# Reading a nanobody interface on a PemK family regulator

The target is a PemK family transcriptional regulator from Paenibacillus polymyxa: MNATLERERVDAKLIKKFDVWMADLGKPEGSVQAGVRPVMVISNNIGNRFSPVVVVVPITAQIQKAKLPTHVLMRKEDCGIDRDSVVQFEQHITILKDKLSVKFFEAPAKYRTVMNDALHMSTADI

The starting binder is a nanobody: QVQLVESGGGLVQVGGSLRLSCVVSGSILNAYMMGWYRQAPGKRREMVADIRDDGTIDYAGSVKGRFTISRDNAKKTSYLQMNNVKPEDTGVYYCRLLGFTEYWGQGTQVTVSS

The target site combines a largely hydrophobic patch on strands (V20, M22, V36, P38, I59, S85, F104, F105) with two loop segments, G80 to D82 and S101 to K103. Both chains are numbered sequentially, without an antibody numbering scheme. All structures and binding outcomes here are computed, and none comes from an assay.

Each design is made from the best one so far, called the parent, and compared with it.

## CDR1 and CDR2

Q: What does L29F+D58N do to the starting nanobody?

A: It ranks better and becomes the parent. In CDR1, F29 keeps leucine's contacts with target F104 and F105 and also reaches G80 and I81. Binder position 58 makes no lasting contact with either side chain. The larger ring may help by covering more surface, but the two mutations are not tested separately.

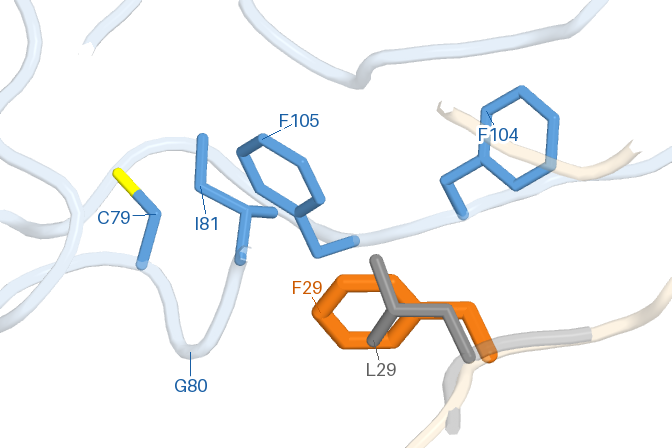
L29F beside target G80, I81, F104 and F105, with the old side chain gray, the new one orange and target residues blue. The close-ups each come from a single predicted structure, whose polar contacts are dashed; the text goes by what most predictions agree on, which may be fewer bonds.

Q: How does D54S, in CDR2, compare with this parent?

A: Computed binding goes down, so D54 stays. Neither aspartate nor serine holds a steady contact with the target, leaving the loss unexplained.

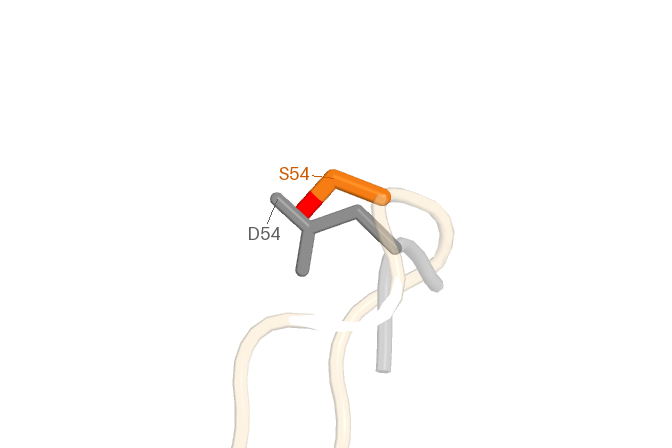
D54S, with no target residue near enough to draw.

## CDR3 and the hydrophobic patch

Q: What happens with two arginines in CDR3, G99R+F100R?

A: The design ranks far worse and is dropped. In the parent, G99 grazes target M22 and F104, while F100 nestles among V20, P38, I59, I81, F104 and F105. The variant cannot be placed reliably on the target. Two long, charged side chains probably suit this nonpolar surface poorly.

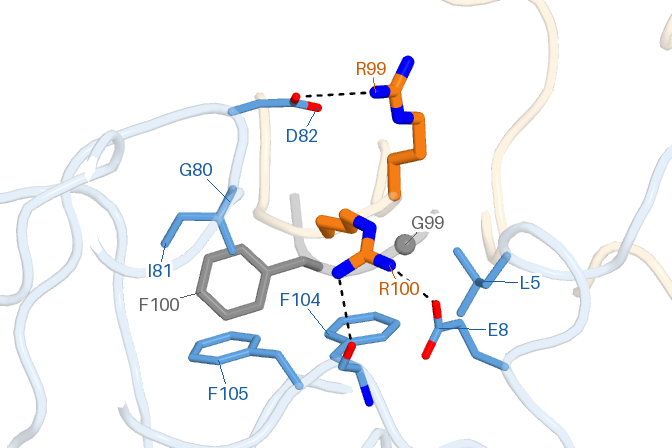
G99R+F100R, with target residues including I81, D82, F104 and F105.

Q: What about F100L?

A: It is expected to hurt greatly, and the parent stands. Leucine still touches target P38, I81 and F104 but loses V20, I59 and F105. A new contact between binder T101 and target R83 does not compensate. Hydrophobicity alone seems insufficient without the reach and shape of the ring.

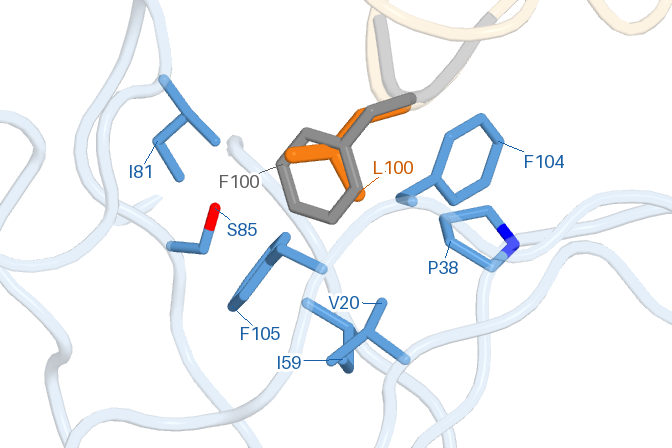
F100L among target V20, P38, I59, I81, F104 and F105.

Q: How does F100D fare?

A: Computed binding falls steeply, so F100 is retained. The ring's broad packing gives way to a complex with no dependable arrangement. Aspartate is short, and burying its charge among nonpolar residues would probably be costly.

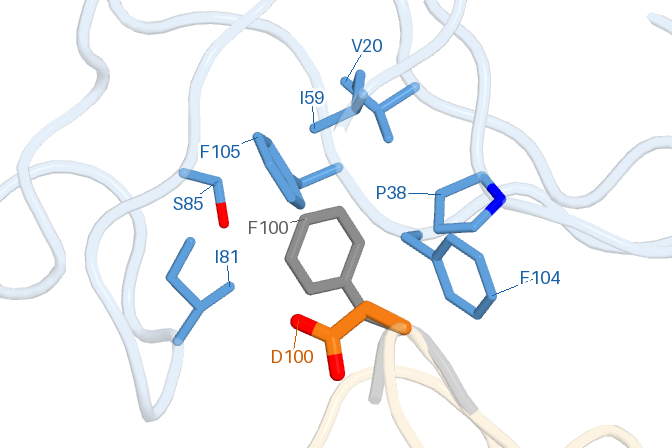
F100D laid onto the parent's pose, amid target V20, P38, I59, I81 and F104.

Q: What follows from R96D, at the base of CDR3?

A: It is predicted to destabilize the complex severely and is discarded. Binder R96 has no steady target contact, yet the variant has no reliable binding position. The contacts do not explain this, though reversing the charge might disturb the support for CDR3.

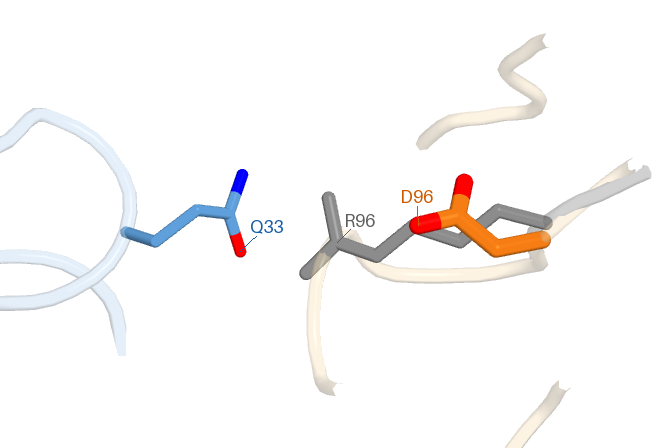
R96D laid onto the parent's pose, with target Q33.

## Across the three binding loops

Q: Where does A31F+D53N+F100M rank?

A: Far below the parent, which is kept. M100 retains target P38, I59, I81 and F104 and adds packing and a backbone hydrogen bond with D82, but loses V20 and F105. Binder N53 only brushes target V102, where D53 packed, and F31 trades a faint V102 contact for faint ones with D82 and F104.

The nanobody also shifts, separating its F29 from target F104 and F105 and breaking the hydrogen bond from its N30 to the target K103 backbone. No single mutation can be blamed.

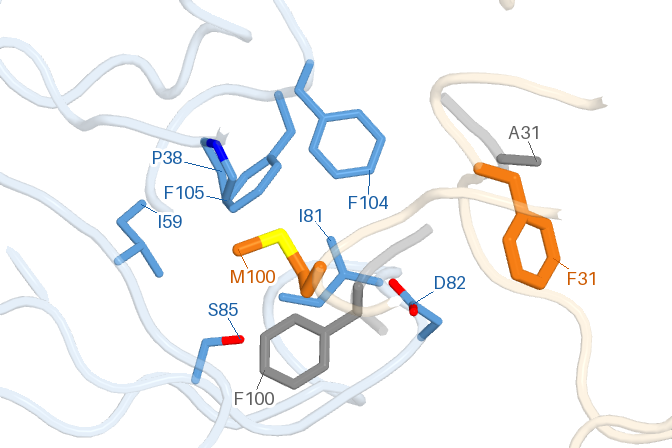
A31F+F100M near target P38, I59, I81, D82 and F104, with the parent laid onto the new pose.

Q: What does A31I do on its own?

A: Computed binding goes up, making this the new parent. Like alanine, isoleucine at this CDR1 position only skims target V102, so the contacts offer no clear reason. The branched side chain might influence the loop's shape.

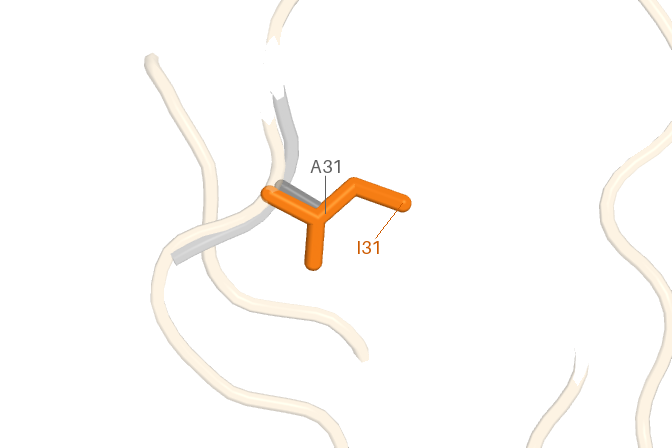
A31I, with no target residue within drawing distance.

Q: What is the effect of D53Q+L98I?

A: The pair is expected to hurt badly and is set aside. In the parent, D53 rests against target V102 and L98 against target M22, whereas the variant's placement is uncertain. Lengthening and neutralizing one side chain, or moving the branch point of the other, could spoil the fit.

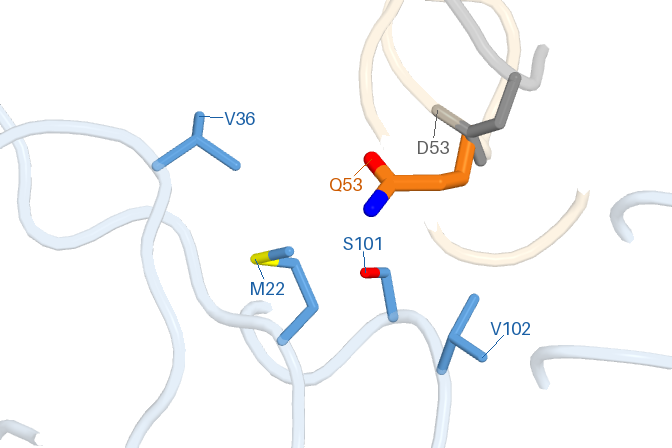
D53Q beside target M22, V36, S101 and V102.

Q: How does F29L+R52K+T101S compare?

A: It ranks better, and all three mutations carry forward. Binder S101 hydrogen-bonds to target D82, which threonine only grazed, and binder F100 picks up target S85. The restored L29 keeps target F104 but gives up G80, I81 and F105, while K52 loses arginine's faint touch on target S101. A hydroxyl suits an aspartate, so the new bond may outweigh these losses, but no design isolates it.

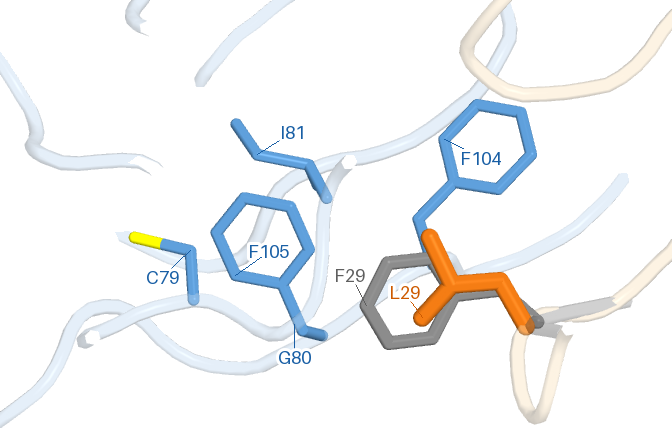
F29L beside target G80, I81, F104 and F105.

## The CDR3 turn

Q: What does G99R+S101G do to this parent?

A: Computed binding drops sharply, and neither mutation is kept. The parent's G99 lies lightly against target M22 and F104, and its S101 bonds to D82. The variant yields no trustworthy pose. Arginine may crowd the turn, while glycine removes the bonding hydroxyl.

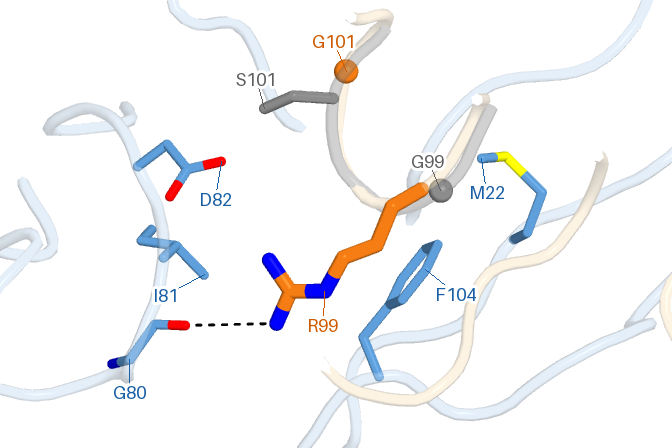
G99R+S101G near target M22, I81, D82 and F104.

Q: And G99F alone?

A: It ranks far worse, so glycine stays. Although neighboring target M22 and F104 are hydrophobic, the ring yields no well-defined complex in place of glycine's light contacts. The position probably has little room, or needs a backbone bend that glycine adopts most easily.

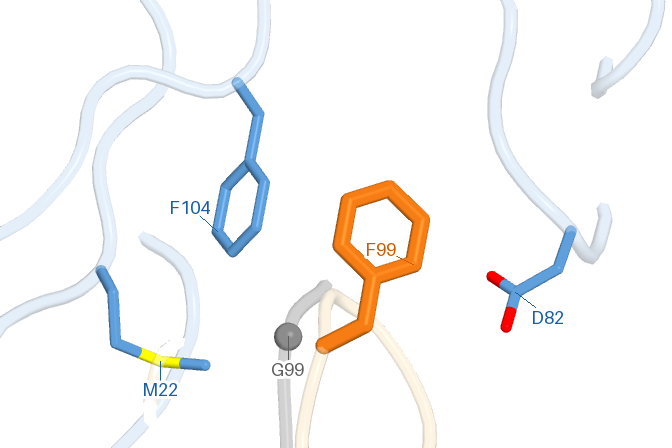
G99F beside target M22, D82 and F104.

## The loops around target F104

Q: How does L29R+Y32G, in CDR1, turn out?

A: It is predicted to destabilize the complex greatly and is dropped. R29 exchanges packing on target F104 for a hydrogen bond to the C79 backbone. G32 loses tyrosine's contacts with target M22, V36 and S101, merely brushing V102 and F104.

As the nanobody shifts, its N30 moves from target V102 to F104, its L98 gains V36, and its Y103 stops packing against D82. Lost nonpolar packing is a plausible cause, with each mutation's share unknown.

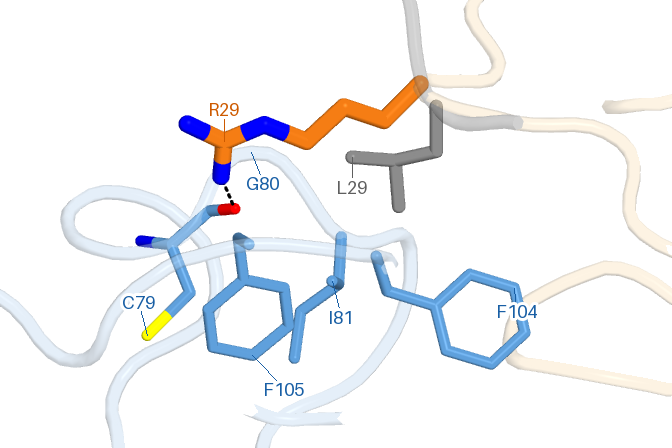
L29R beside target C79, G80, I81, F104 and F105.

Q: What does F100L do in the current parent?

A: It again ranks far worse and is not adopted. Leucine holds target P38, I81, F104 and F105 but misses V20, I59 and S85. Binder L29 gains target I81, while binder Y103 loses its packing on D82. Both leucine designs lose target V20 and I59, suggesting that reaching them matters.

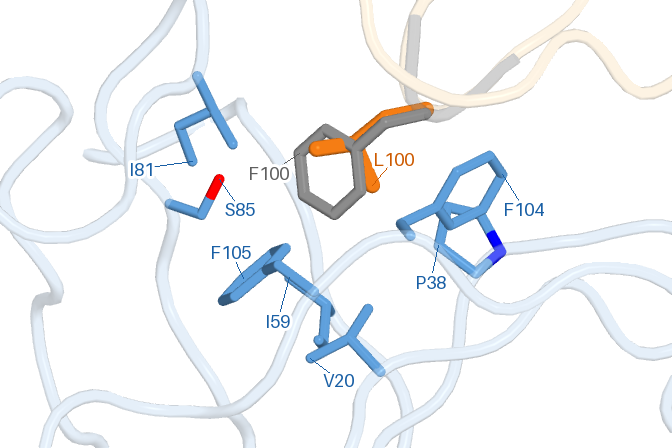
F100L surrounded by target V20, P38, I59, I81, S85, F104 and F105.

Q: What comes of D53N+G99L+F100Y?

A: Computed binding goes far down, leaving the parent in place. Y100 hydrogen-bonds to target S85 and gains R83, but loses V20 and I59. Binder N53 leaves target V102, and L99 grazes D82 instead of M22 and F104.

In the shifted pose, binder N30 loses target V102 and its bond to K103. Binder Y32 swaps target S101 for V102 and F104, and L29 gains target G80. With G99 and D53 also replaced, the tyrosine hydroxyl cannot be singled out.

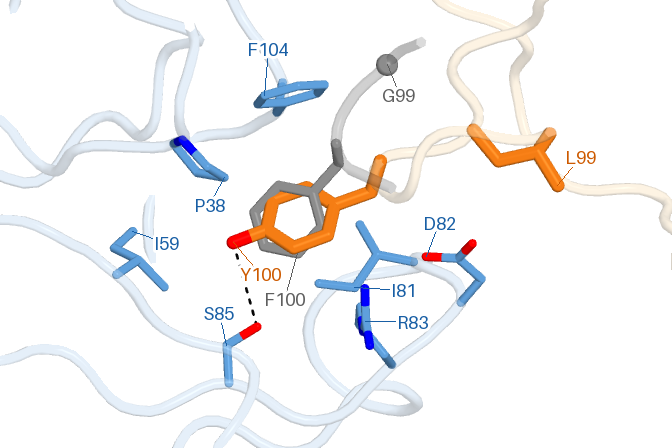
G99L+F100Y near target P38, I81, D82, R83, S85 and F104.

Q: How does N30W+G99W+F100I rank?

A: Far worse, and the parent is unchanged. These mutations replace the asparagine that touches target V102 and bonds to K103, the glycine beside target M22 and F104, and the ring covering the hydrophobic patch. No reliable pose emerges, plausibly because the tryptophans add too much bulk while isoleucine has too little reach.

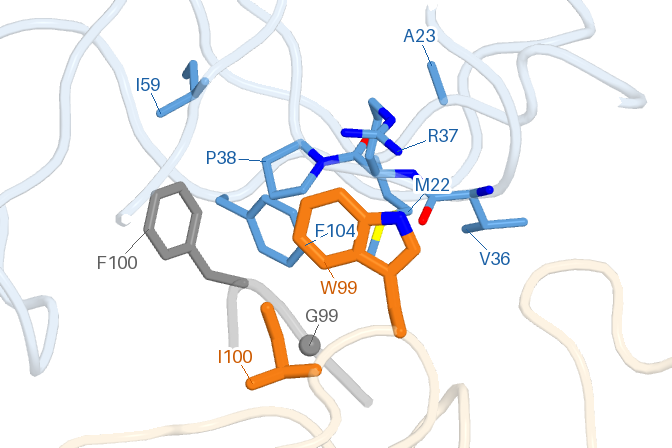
G99W+F100I laid onto the parent's pose, near target M22, V36, P38, I59 and F104.

## The whole interface

The best design carries A31I+R52K+D58N+T101S, ranks far better than the start and has a confidently predicted interface: QVQLVESGGGLVQVGGSLRLSCVVSGSILNIYMMGWYRQAPGKRREMVADIKDDGTINYAGSVKGRFTISRDNAKKTSYLQMNNVKPEDTGVYYCRLLGFSEYWGQGTQVTVSS

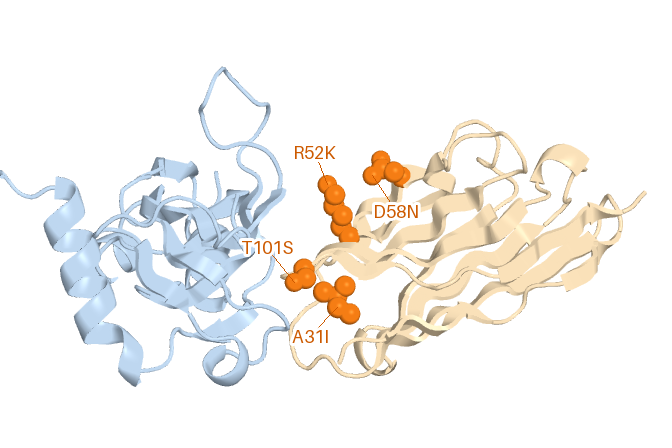
The final complex, with the target pale blue, the binder pale orange and side chains that differ from the start as orange spheres.

The predictions favor phenylalanine at binder position 100, spanning target V20, P38, I59, I81, S85, F104 and F105, with glycine beside it at 99. In the best design, hydroxyl-bearing binder S101 and Y103 both hydrogen-bond to target D82.

CDR1 supplies a hydrophobic residue at 29 against target F104, N30 bonded to the target K103 backbone, and aromatic Y32 across target M22, V36 and S101. Binder D53 rests on target V102. Support for these side chains, and for binder S101, comes from contacts and combined mutations, so it is less direct.

The predictions also favor binder I31, D54 and R96 over the alternatives tried, despite little or no target contact. They disfavor bulk at 99, a smaller or charged side chain at 100, and charge reversal at 96.